Nanobody against an antibiotic biosynthesis monooxygenase: what each swap does at the interface

The starting design is a nanobody (VHH) of 113 residues. It sits on the target with all three of its CDR loops, covering a patch built from β-strands and the neighbouring helices. The target is an antibiotic biosynthesis monooxygenase from an Oscillospiraceae bacterium, and the sequence shown may be one domain of it. Every structure and every binding outcome on this page is computed, not measured, so whether any of these designs really binds is unknown.

Target sequence: MSEVKNIHKKGDNIMTPYTIYVIYSCIPGKREAFLQAMADAGIAEKVRAEDGCIFYDYYIPLDNDNDILLLEKWESKEHQQKHCEQPHMALLRSMKPEYVADGRMGEFKLL
Starting nanobody: QVQLQESGGGLVQPGGSLRLSCAASGTSSKLYDAGWYRQAPGKERELVASISFDGSTKYAESVEGRFTISRDNVKNTLYLQMNSLKPEDTAMYYCRDDWFGSWGQGTQVTVSS

Predicted complex (target, then binder):
């Protein structure tokens, strides 16, 4: 018999996928440099290796020269919270003032 | 970039309450990920409470149940409600914007009889 019915208890390891977006609004002229700086530091590679990372992908808008869209999906909200505590995320935050003027983020809710 | 200004610190008796405010200004951001840190003399700066973009909160064990972090996204202001204050809560309190890693100048909280 399947063990399916245990997935709903607080003590169970229930994984509800957690999808978020981040938009970096780069300082004018700095978008390519920021992408290169993140690549040089191995940010995406290190994030993708984290426990519970399903994807972590950058996208460039066709009609905007300053923005980068980041989409990330985690096996759970807890995985994403632990991700925020990683040393490579601290490194990324220290990089942002040179390249990024503003940003926004949010959750994609499942329907 | 973001500029952060703390207020609301002061001298209070044990068991008292204070409410700290951190106003964010400038052209660049809302306080998506932000927190309160404190530093007592001769000690390292430590996290007190944080709030994530989705409203999730975390607290240091030493303050859980006594302190409440909150955020007003319209005013771009972070708050720390501090109840049941103890002498060991005496410290300089700093607001931090975790998006850029920016710090405020700090506001002193002193709890003494």
């Amino acid at each position: 018999m399947s063990e399916v019915k245990n997935i709903h208890k607080k003590g169970d390891n229930i994984m509800t996928p957690y999808t978020i977006y981040v938009i970096y609004s780069c300082i004018p002229g700095k978008r390519e440099a920021f992408l290169q700086a993140m690549a040089d530091a191995g940010i995406a590679e290190k994030v993708r290796a984290e426990d519970g990372c399903i994807f972590y992908d950058y996208y460039i808008p066709l009609d905007n020269d300053n923005d980068i869209l980041l989409l990330e999906k985690w096996e759970s909200k807890e995985h994403q919270q632990k991700h925020c505590e990683q040393p490579h995320m601290a490194l990324l935050r220290s990089m942002k003032p040179e390249y990024v003027a503003d940003g926004r983020m949010g959750e994609f809710k499942l329907l | 970039q973001v500029q952060l200004q703390e207020s609301g610190g002061g001298l209070v008796q044990p068991g008292g309450s204070l409410r700290l405010s951190c106003a964010a200004s400038g052209t660049s951001s809302k306080l998506y990920d932000a927190g309160w840190y404190r530093q007592a003399p001769g000690k390292e700066r430590e996290l007190v409470a944080s709030i994530s973009f989705d409203g999730s909160t975390k607290y240091a064990e030493s303050v859980e149940g006594r302190f409440t972090i909150s955020r007003d996204n319209v005013k771009n202001t972070l708050y720390l409600q501090m109840n049941s204050l103890k002498p060991e809560d005496t410290a300089m309190y700093y607001c931090r914007d975790d998006w850029f890693g920016s710090w405020g100048q700090g506001t002193q909280v002193t709890v003494s009889s």

Numbering is sequential along each chain as shown, not an antibody scheme. In the starting model, CDR1 of the binder places Ser28 against the target's Asp102, and Tyr32 against Arg104 and Met105. In CDR2, Phe53 lies on Ile20, Met105 and Gly106 of the target. Asp54 hydrogen-bonds to Tyr18 and forms a salt bridge with Lys77, Ser56 also hydrogen-bonds to Lys77, and Lys58 pairs with Glu85. In CDR3, Trp99 covers Val22, Tyr24, Asp102 and Gly103 while its backbone hydrogen-bonds to Lys96, and Phe100 rests on Lys96 and Val100. One feature looks awkward: the binder's Arg96 lies close to the target's Arg93, positive beside positive.

Each mutant below is built on the parent sequence, meaning the best design at that point.

1. This mutant carries K58R, in CDR2. For the K58R variant, binding to the target probably persists about unchanged, and the parent sequence stays as it is. Lys58 forms a salt bridge with the target's Glu85, and Arg58 forms the same one. Both side chains are long and positively charged, which likely explains why the swap makes so little difference.

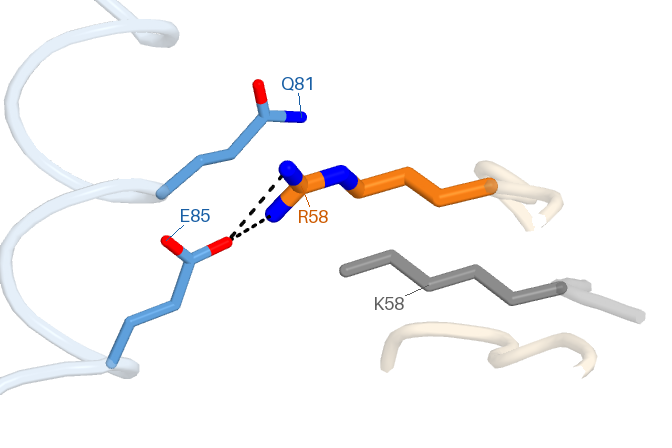
K58R, with the old side chain in gray, the new one in orange and the target's Gln81 and Glu85 in blue. Dashes in these pictures mark polar contacts in a single prediction; the discussion ignores those that don't recur across predictions.

2. This mutant carries S29F, in CDR1. Curator note: with S29F in place, the binder plausibly binds the target about the same, so the parent sequence is kept. Ser29 has no steady contact with the target, and Phe29 only grazes Asp102. An aromatic ring probably gains little from a charged neighbour like that. Elsewhere, the binder's Asp54 loses its hydrogen bond to Tyr18 and comes near Glu107, a like charge.

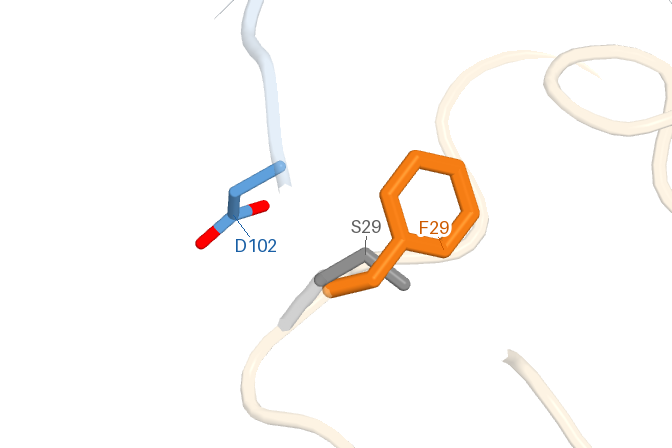
S29F beside the target's Asp102.

3. This mutant carries two swaps, S52Y/W99F, one in CDR2 and one in CDR3. Versus the parent sequence, S52Y/W99F is predicted to bind better, and it becomes the new parent sequence. Ser52 touches nothing steadily, whereas Tyr52 packs on the target's Gln81. Phe99 keeps Val22, Tyr24 and Gly103 from the old Trp99 contacts, along with the backbone hydrogen bond to Lys96; it gives up Asp102 and packs on Lys96 instead. The binder's Gln1 also gains hydrogen bonds to Pro97 and Ala101, while Asp54 loses the one to Tyr18. The added aromatic surface at 52 may help, but the swaps arrive together and neither can be credited alone.

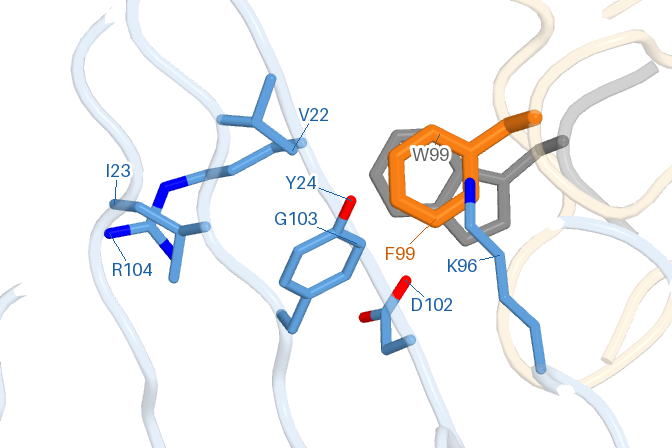
The W99F half of the pair, with the target's Val22, Ile23, Tyr24, Lys96, Asp102, Gly103 and Arg104.

4. This mutant carries D98N, in CDR3. Benchmarked against the parent sequence, the D98N variant ranks lower for predicted binding and is not carried forward. Asp98 makes only light contact with the target's Arg93, and Asn98 does the same. What changes is the charge: Asn is neutral, so a favourable attraction to Arg93 is probably weakened. The backbone hydrogen bond between the binder's Gln1 and Ala101 also disappears.

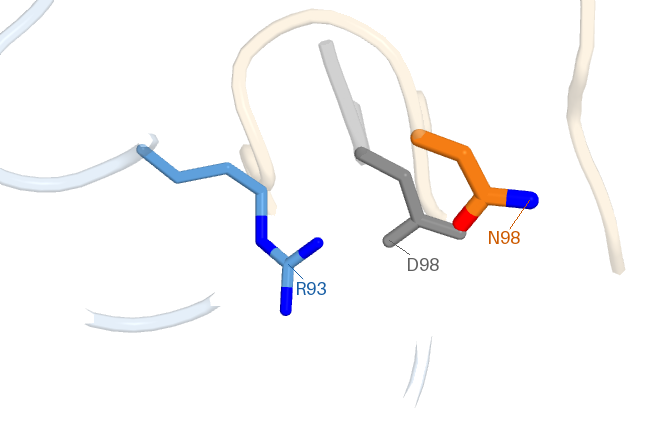
D98N near the target's Arg93.

5. This mutant carries F100L, in CDR3. Relative to the parent sequence, F100L makes the binder a better predicted binder of the target, and it becomes the new parent sequence. Phe100 packs on the target's Lys96 and Val100; Leu100 packs on Asp102 instead. Around it, Ser29 gains a backbone hydrogen bond to Asp102, Tyr52 reaches Cys84 and Lys58 packs on Glu85. Against that, Gln1 loses its bond to Ala101, Ser28 leaves Asp102 and Phe53 leaves Ile20. With gains and losses this mixed, the contacts do not settle the cause, though a smaller nonpolar side chain may simply fit better here.

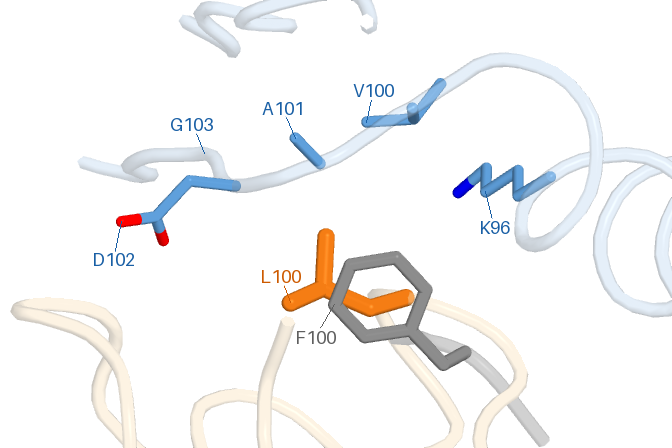
F100L, with the target's Lys96, Val100, Ala101, Asp102 and Gly103.

6. This mutant carries Y52R, in CDR2. Under the Y52R variant, interaction with the target is expected to be disfavoured, and the parent sequence stands. Tyr52 packs on the target's Gln81 and Cys84. Arg52 keeps Gln81 and adds a hydrogen bond to Gln80, but loses Cys84. Asp54 gains a salt bridge with Lys77, while Asp98 no longer packs on Arg93. The likeliest cost is the exchange of an aromatic ring for a flexible, charged chain, which the new polar contacts do not seem to repay.

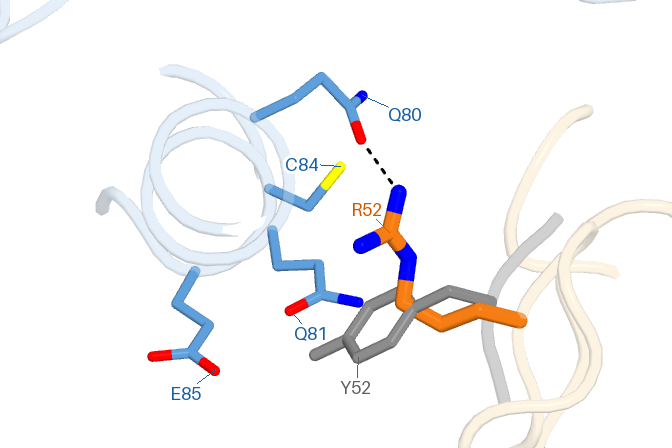
Y52R, with the target's Gln80, Gln81, Cys84 and Glu85.

7. This mutant carries two swaps, Y52F/D98E, in CDR2 and CDR3. For the Y52F/D98E variant, binding to the target probably persists about unchanged, and the parent sequence is kept. Phe52 loses the steady contacts that Tyr52 makes with Gln81 and Cys84, and Lys58 stops packing on Glu85. At the other site, Glu98 still packs on the target's Arg93 and adds a salt bridge to it, as its negative charge allows. A loss at one site may be offset by a gain at the other, but the pair cannot show this.

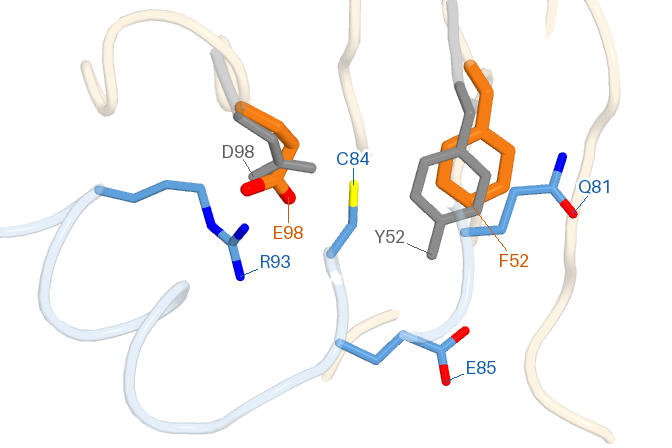
Y52F/D98E, with the target's Gln81, Cys84, Glu85 and Arg93.

8. This mutant carries F99A, in CDR3. Curator note: with F99A in place, the binder plausibly binds the target far worse, and the parent sequence stands. In the parent model, Phe99 packs on the target's Val22, Gly103, Arg104 and Met105, and its backbone hydrogen-bonds to Lys96. With Ala99 the prediction no longer settles on a trustworthy placement, so there are no new contacts to compare. Alanine's single methyl group probably cannot replace the broad nonpolar surface of an aromatic ring.

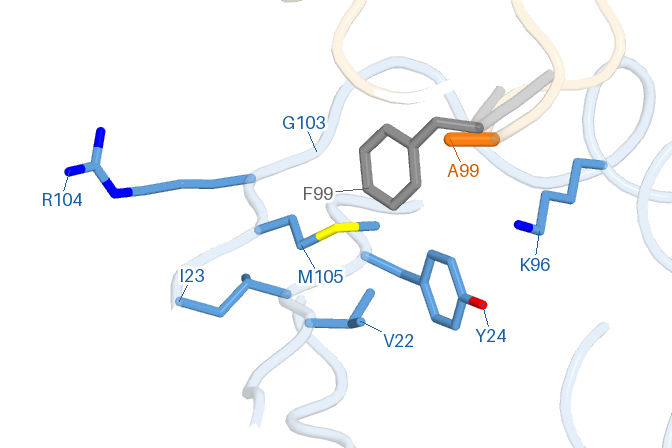
F99A laid onto the parent sequence's pose, with the target's Val22, Ile23, Tyr24, Lys96, Gly103, Arg104 and Met105.

9. This mutant carries S56D, in CDR2. Versus the parent sequence, S56D is predicted to bind better, and it becomes the new parent sequence. Ser56 makes only slight contact with the target's Gln81, whereas Asp56 hydrogen-bonds to Gln81 and forms a salt bridge with Lys77. Asp54 also pairs with Lys77, Asp33 packs on Met105 and Phe53 regains Ile20. Some contacts go: Ser29 to Asp102, Lys58 packing on Glu85, and Asp98 on Arg93. The most direct reading is that a negative charge suits the positive Lys77.

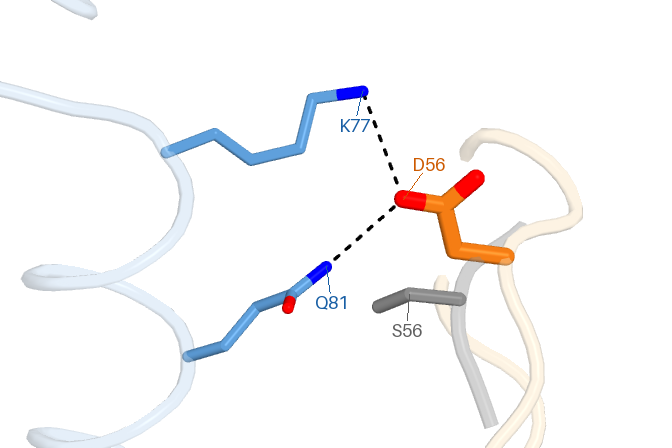
S56D, with the target's Lys77 and Gln81.

10. This mutant carries Y32F, in CDR1. Benchmarked against the parent sequence, the Y32F variant ranks lower for predicted binding and is not carried forward. Tyr32 and Phe32 both pack on the target's Arg104 and Met105, so the listed contacts do not explain the drop. The swap removes only the hydroxyl group, which hints that its polarity matters, though the model shows no bond that proves it.

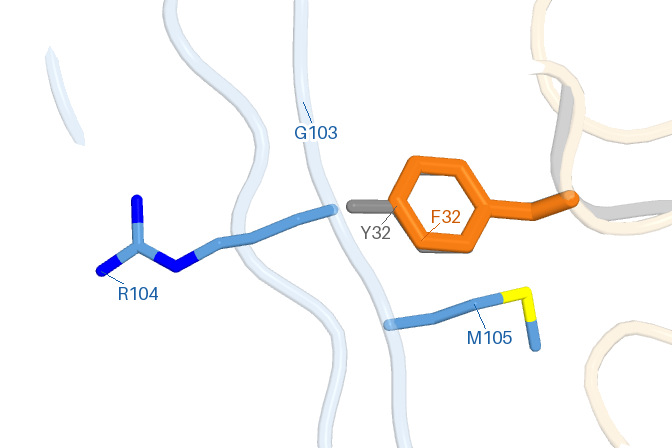
Y32F, with the target's Gly103, Arg104 and Met105.

11. This mutant carries S102R, in CDR3. Relative to the parent sequence, S102R makes the binder a roughly equivalent binder of the target, by prediction, and the parent sequence is kept. Ser102 has no steady contact, while the Arg102 side chain hydrogen-bonds to the target's backbone at Val100 and Ala101. New bonds with no predicted benefit may mean that holding a long, flexible chain in place costs about as much as it returns.

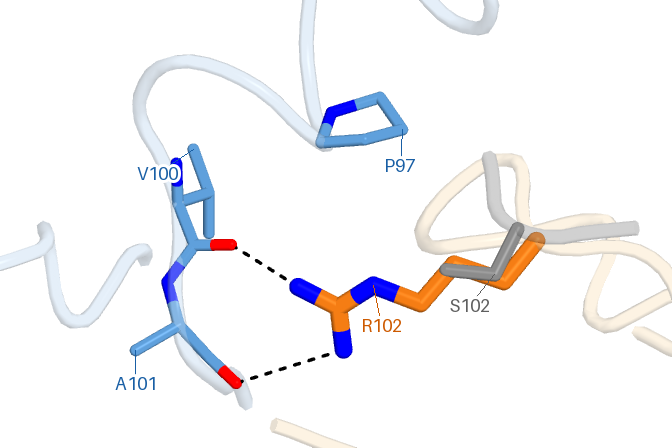
S102R, with the target's Pro97, Val100 and Ala101.

12. This mutant carries L100R, in CDR3. Under the L100R variant, interaction with the target is expected to be strongly disfavoured, and the parent sequence stands. Leu100 packs on the target's Asp102; Arg100 forms a salt bridge with it, and Ser28 packs there too. On paper that looks like a gain, so the contacts do not explain the large drop. Possibly this position needs a nonpolar side chain more than it needs a charge pair.

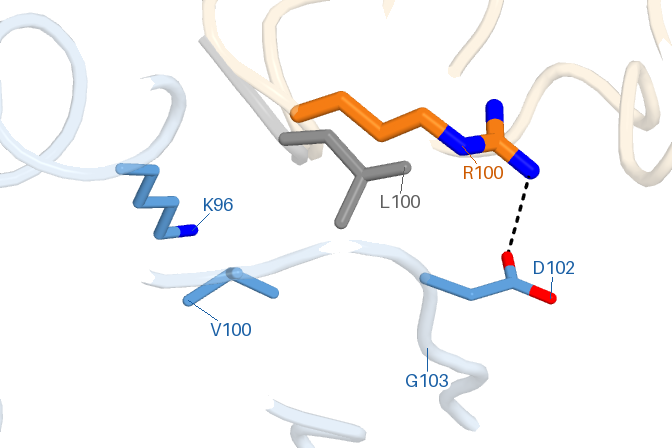
L100R, with the target's Lys96, Val100, Asp102 and Gly103.

13. This mutant carries L100V, in CDR3. For the L100V variant, binding to the target probably deteriorates by a large margin, and the parent sequence is kept. Val100 of the binder still packs on the target's Asp102, and Asp98 regains its packing on Arg93. Nothing in these contacts accounts for the fall. Valine is nonpolar like leucine but shorter, so the length of the side chain may matter.

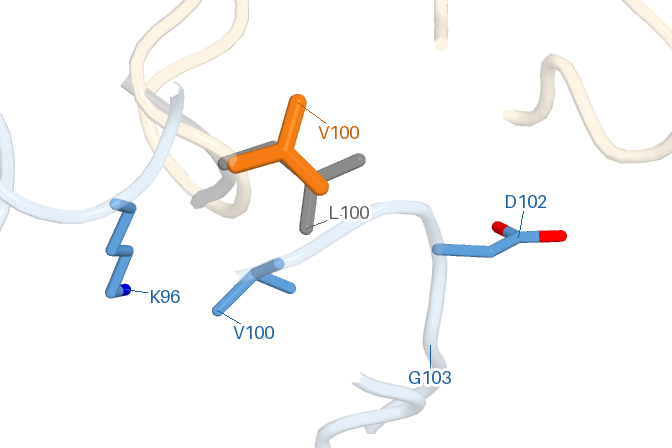
L100V, with the target's Lys96, Val100, Asp102 and Gly103.

14. This mutant carries L100Y, in CDR3. Curator note: with L100Y in place, the binder plausibly binds the target far worse, and the parent sequence stands. Leu100 packs on the target's Asp102, but for Tyr100 the model finds no placement it can trust, so its contacts cannot be read. A bulkier ring with a polar hydroxyl is probably a poor match for a spot that accepts leucine.

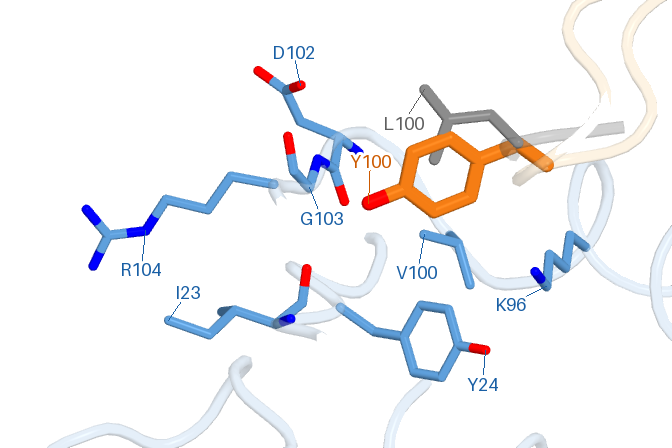
L100Y laid onto the parent sequence's pose, with the target's Ile23, Tyr24, Lys96, Val100, Asp102, Gly103 and Arg104.

15. This mutant carries Y32W, in CDR1. Versus the parent sequence, Y32W is predicted to bind worse and is not carried forward. Trp32 keeps the packing of Tyr32 on the target's Arg104 and Met105, and its side chain adds a hydrogen bond to the backbone of Gly103. The extra bond does not rescue it; the larger ring system may fit less comfortably.

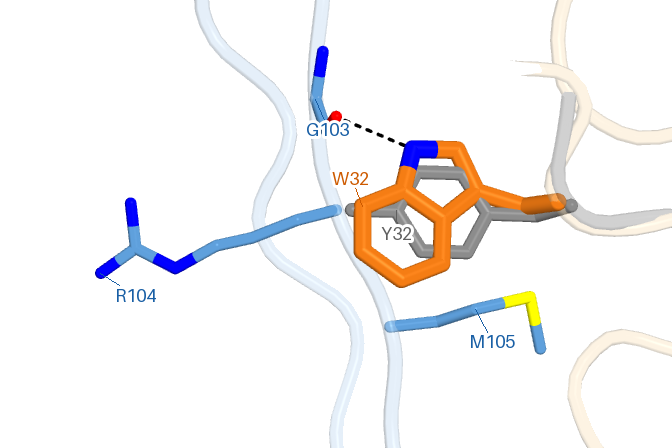
Y32W, with the target's Gly103, Arg104 and Met105.

16. This mutant carries D54W, in CDR2. Benchmarked against the parent sequence, the D54W variant ranks far lower for predicted binding, and the parent sequence stands. Asp54 forms a salt bridge with the target's Lys77. Trp54 instead packs on Lys77, Gln80 and Gln81, and Tyr52 gains a hydrogen bond to Glu85, but Asp33 leaves Met105 and Phe53 leaves Ile20. Losing the negative charge beside Lys77 is the likely main cost, and the broader packing does not make up for it.

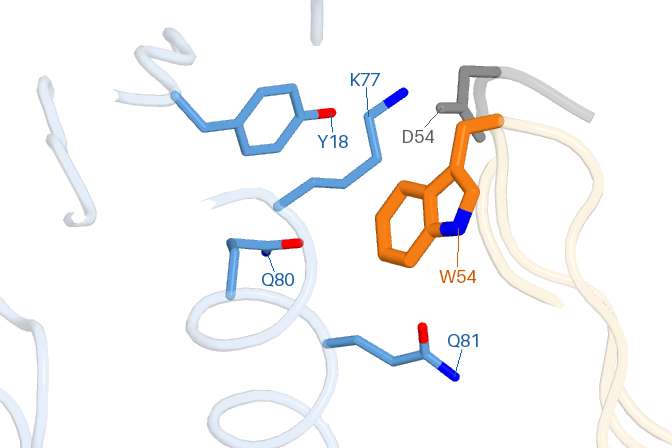
D54W, with the target's Tyr18, Lys77, Gln80 and Gln81.

17. This mutant carries Y32H, in CDR1. Relative to the parent sequence, Y32H makes the binder a poorer predicted binder of the target and is not carried forward. His32 packs on the same Arg104 and Met105 as Tyr32, so the contacts again leave the drop unexplained. Histidine has a smaller ring and no hydroxyl, and either difference may count.

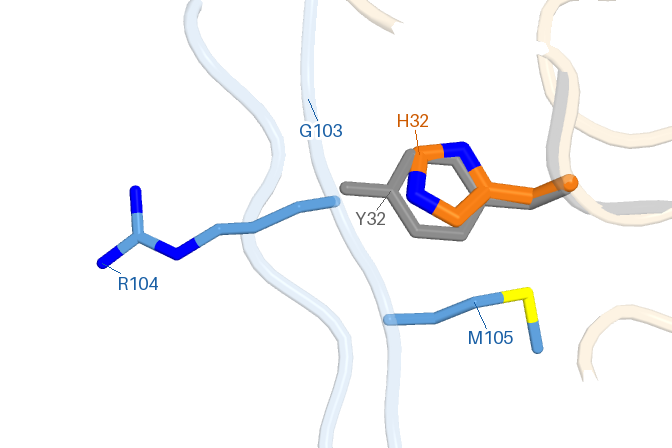
Y32H, with the target's Gly103, Arg104 and Met105.

The best design overall is the S56D mutant, which carries S52Y, W99F, F100L and S56D together. It is predicted to bind far better than the starting nanobody, though its modelled interface earns only moderate confidence.

Final nanobody: QVQLQESGGGLVQPGGSLRLSCAASGTSSKLYDAGWYRQAPGKERELVASIYFDGDTKYAESVEGRFTISRDNVKNTLYLQMNSLKPEDTAMYYCRDDFLGSWGQGTQVTVSS

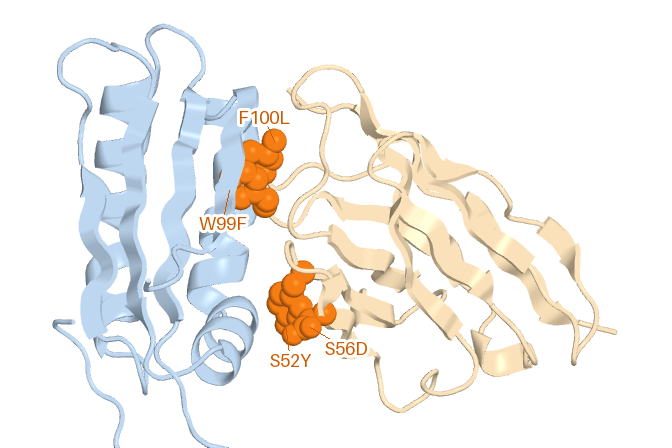
The whole final complex, target in pale blue and binder in pale orange, with the side chains that differ from the start as orange spheres.

What this target wants from a binder

The predictions favor an aromatic side chain at position 99, over the target's Val22, Tyr24, Gly103, Arg104 and Met105. Alanine there is heavily penalized, while phenylalanine's edge over tryptophan is unproven because that swap came with S52Y. Next to it, position 100 favors leucine: phenylalanine is less favored, and valine, arginine and tyrosine all fare far worse. Position 32 favors tyrosine over phenylalanine, tryptophan and histidine, even though all four pack on Arg104 and Met105.

Around the target's Lys77, the predictions favor negative charge. Asp56 improves on serine, and replacing Asp54 with tryptophan is costly. Position 58 wants a positive side chain facing Glu85, and lysine and arginine serve about equally. Position 98, near Arg93, favors aspartate over asparagine; glutamate appears only in a pair that breaks even. At position 52 tyrosine is favored over arginine, and phenylalanine may be tolerated, though it too was tried only in that pair. Phe53 lies on Ile20, Met105, Gly106 and Glu107 in the final model but is never varied, so its importance is an assumption. The same goes for the binder's Arg96, still close to Arg93.

What to avoid is trimming the aromatic at 99, departing from leucine at 100, or giving up negative charge near Lys77. New contacts alone are also a poor guide: S102R adds hydrogen bonds without predicted benefit, and L100R gains a salt bridge yet falls far behind.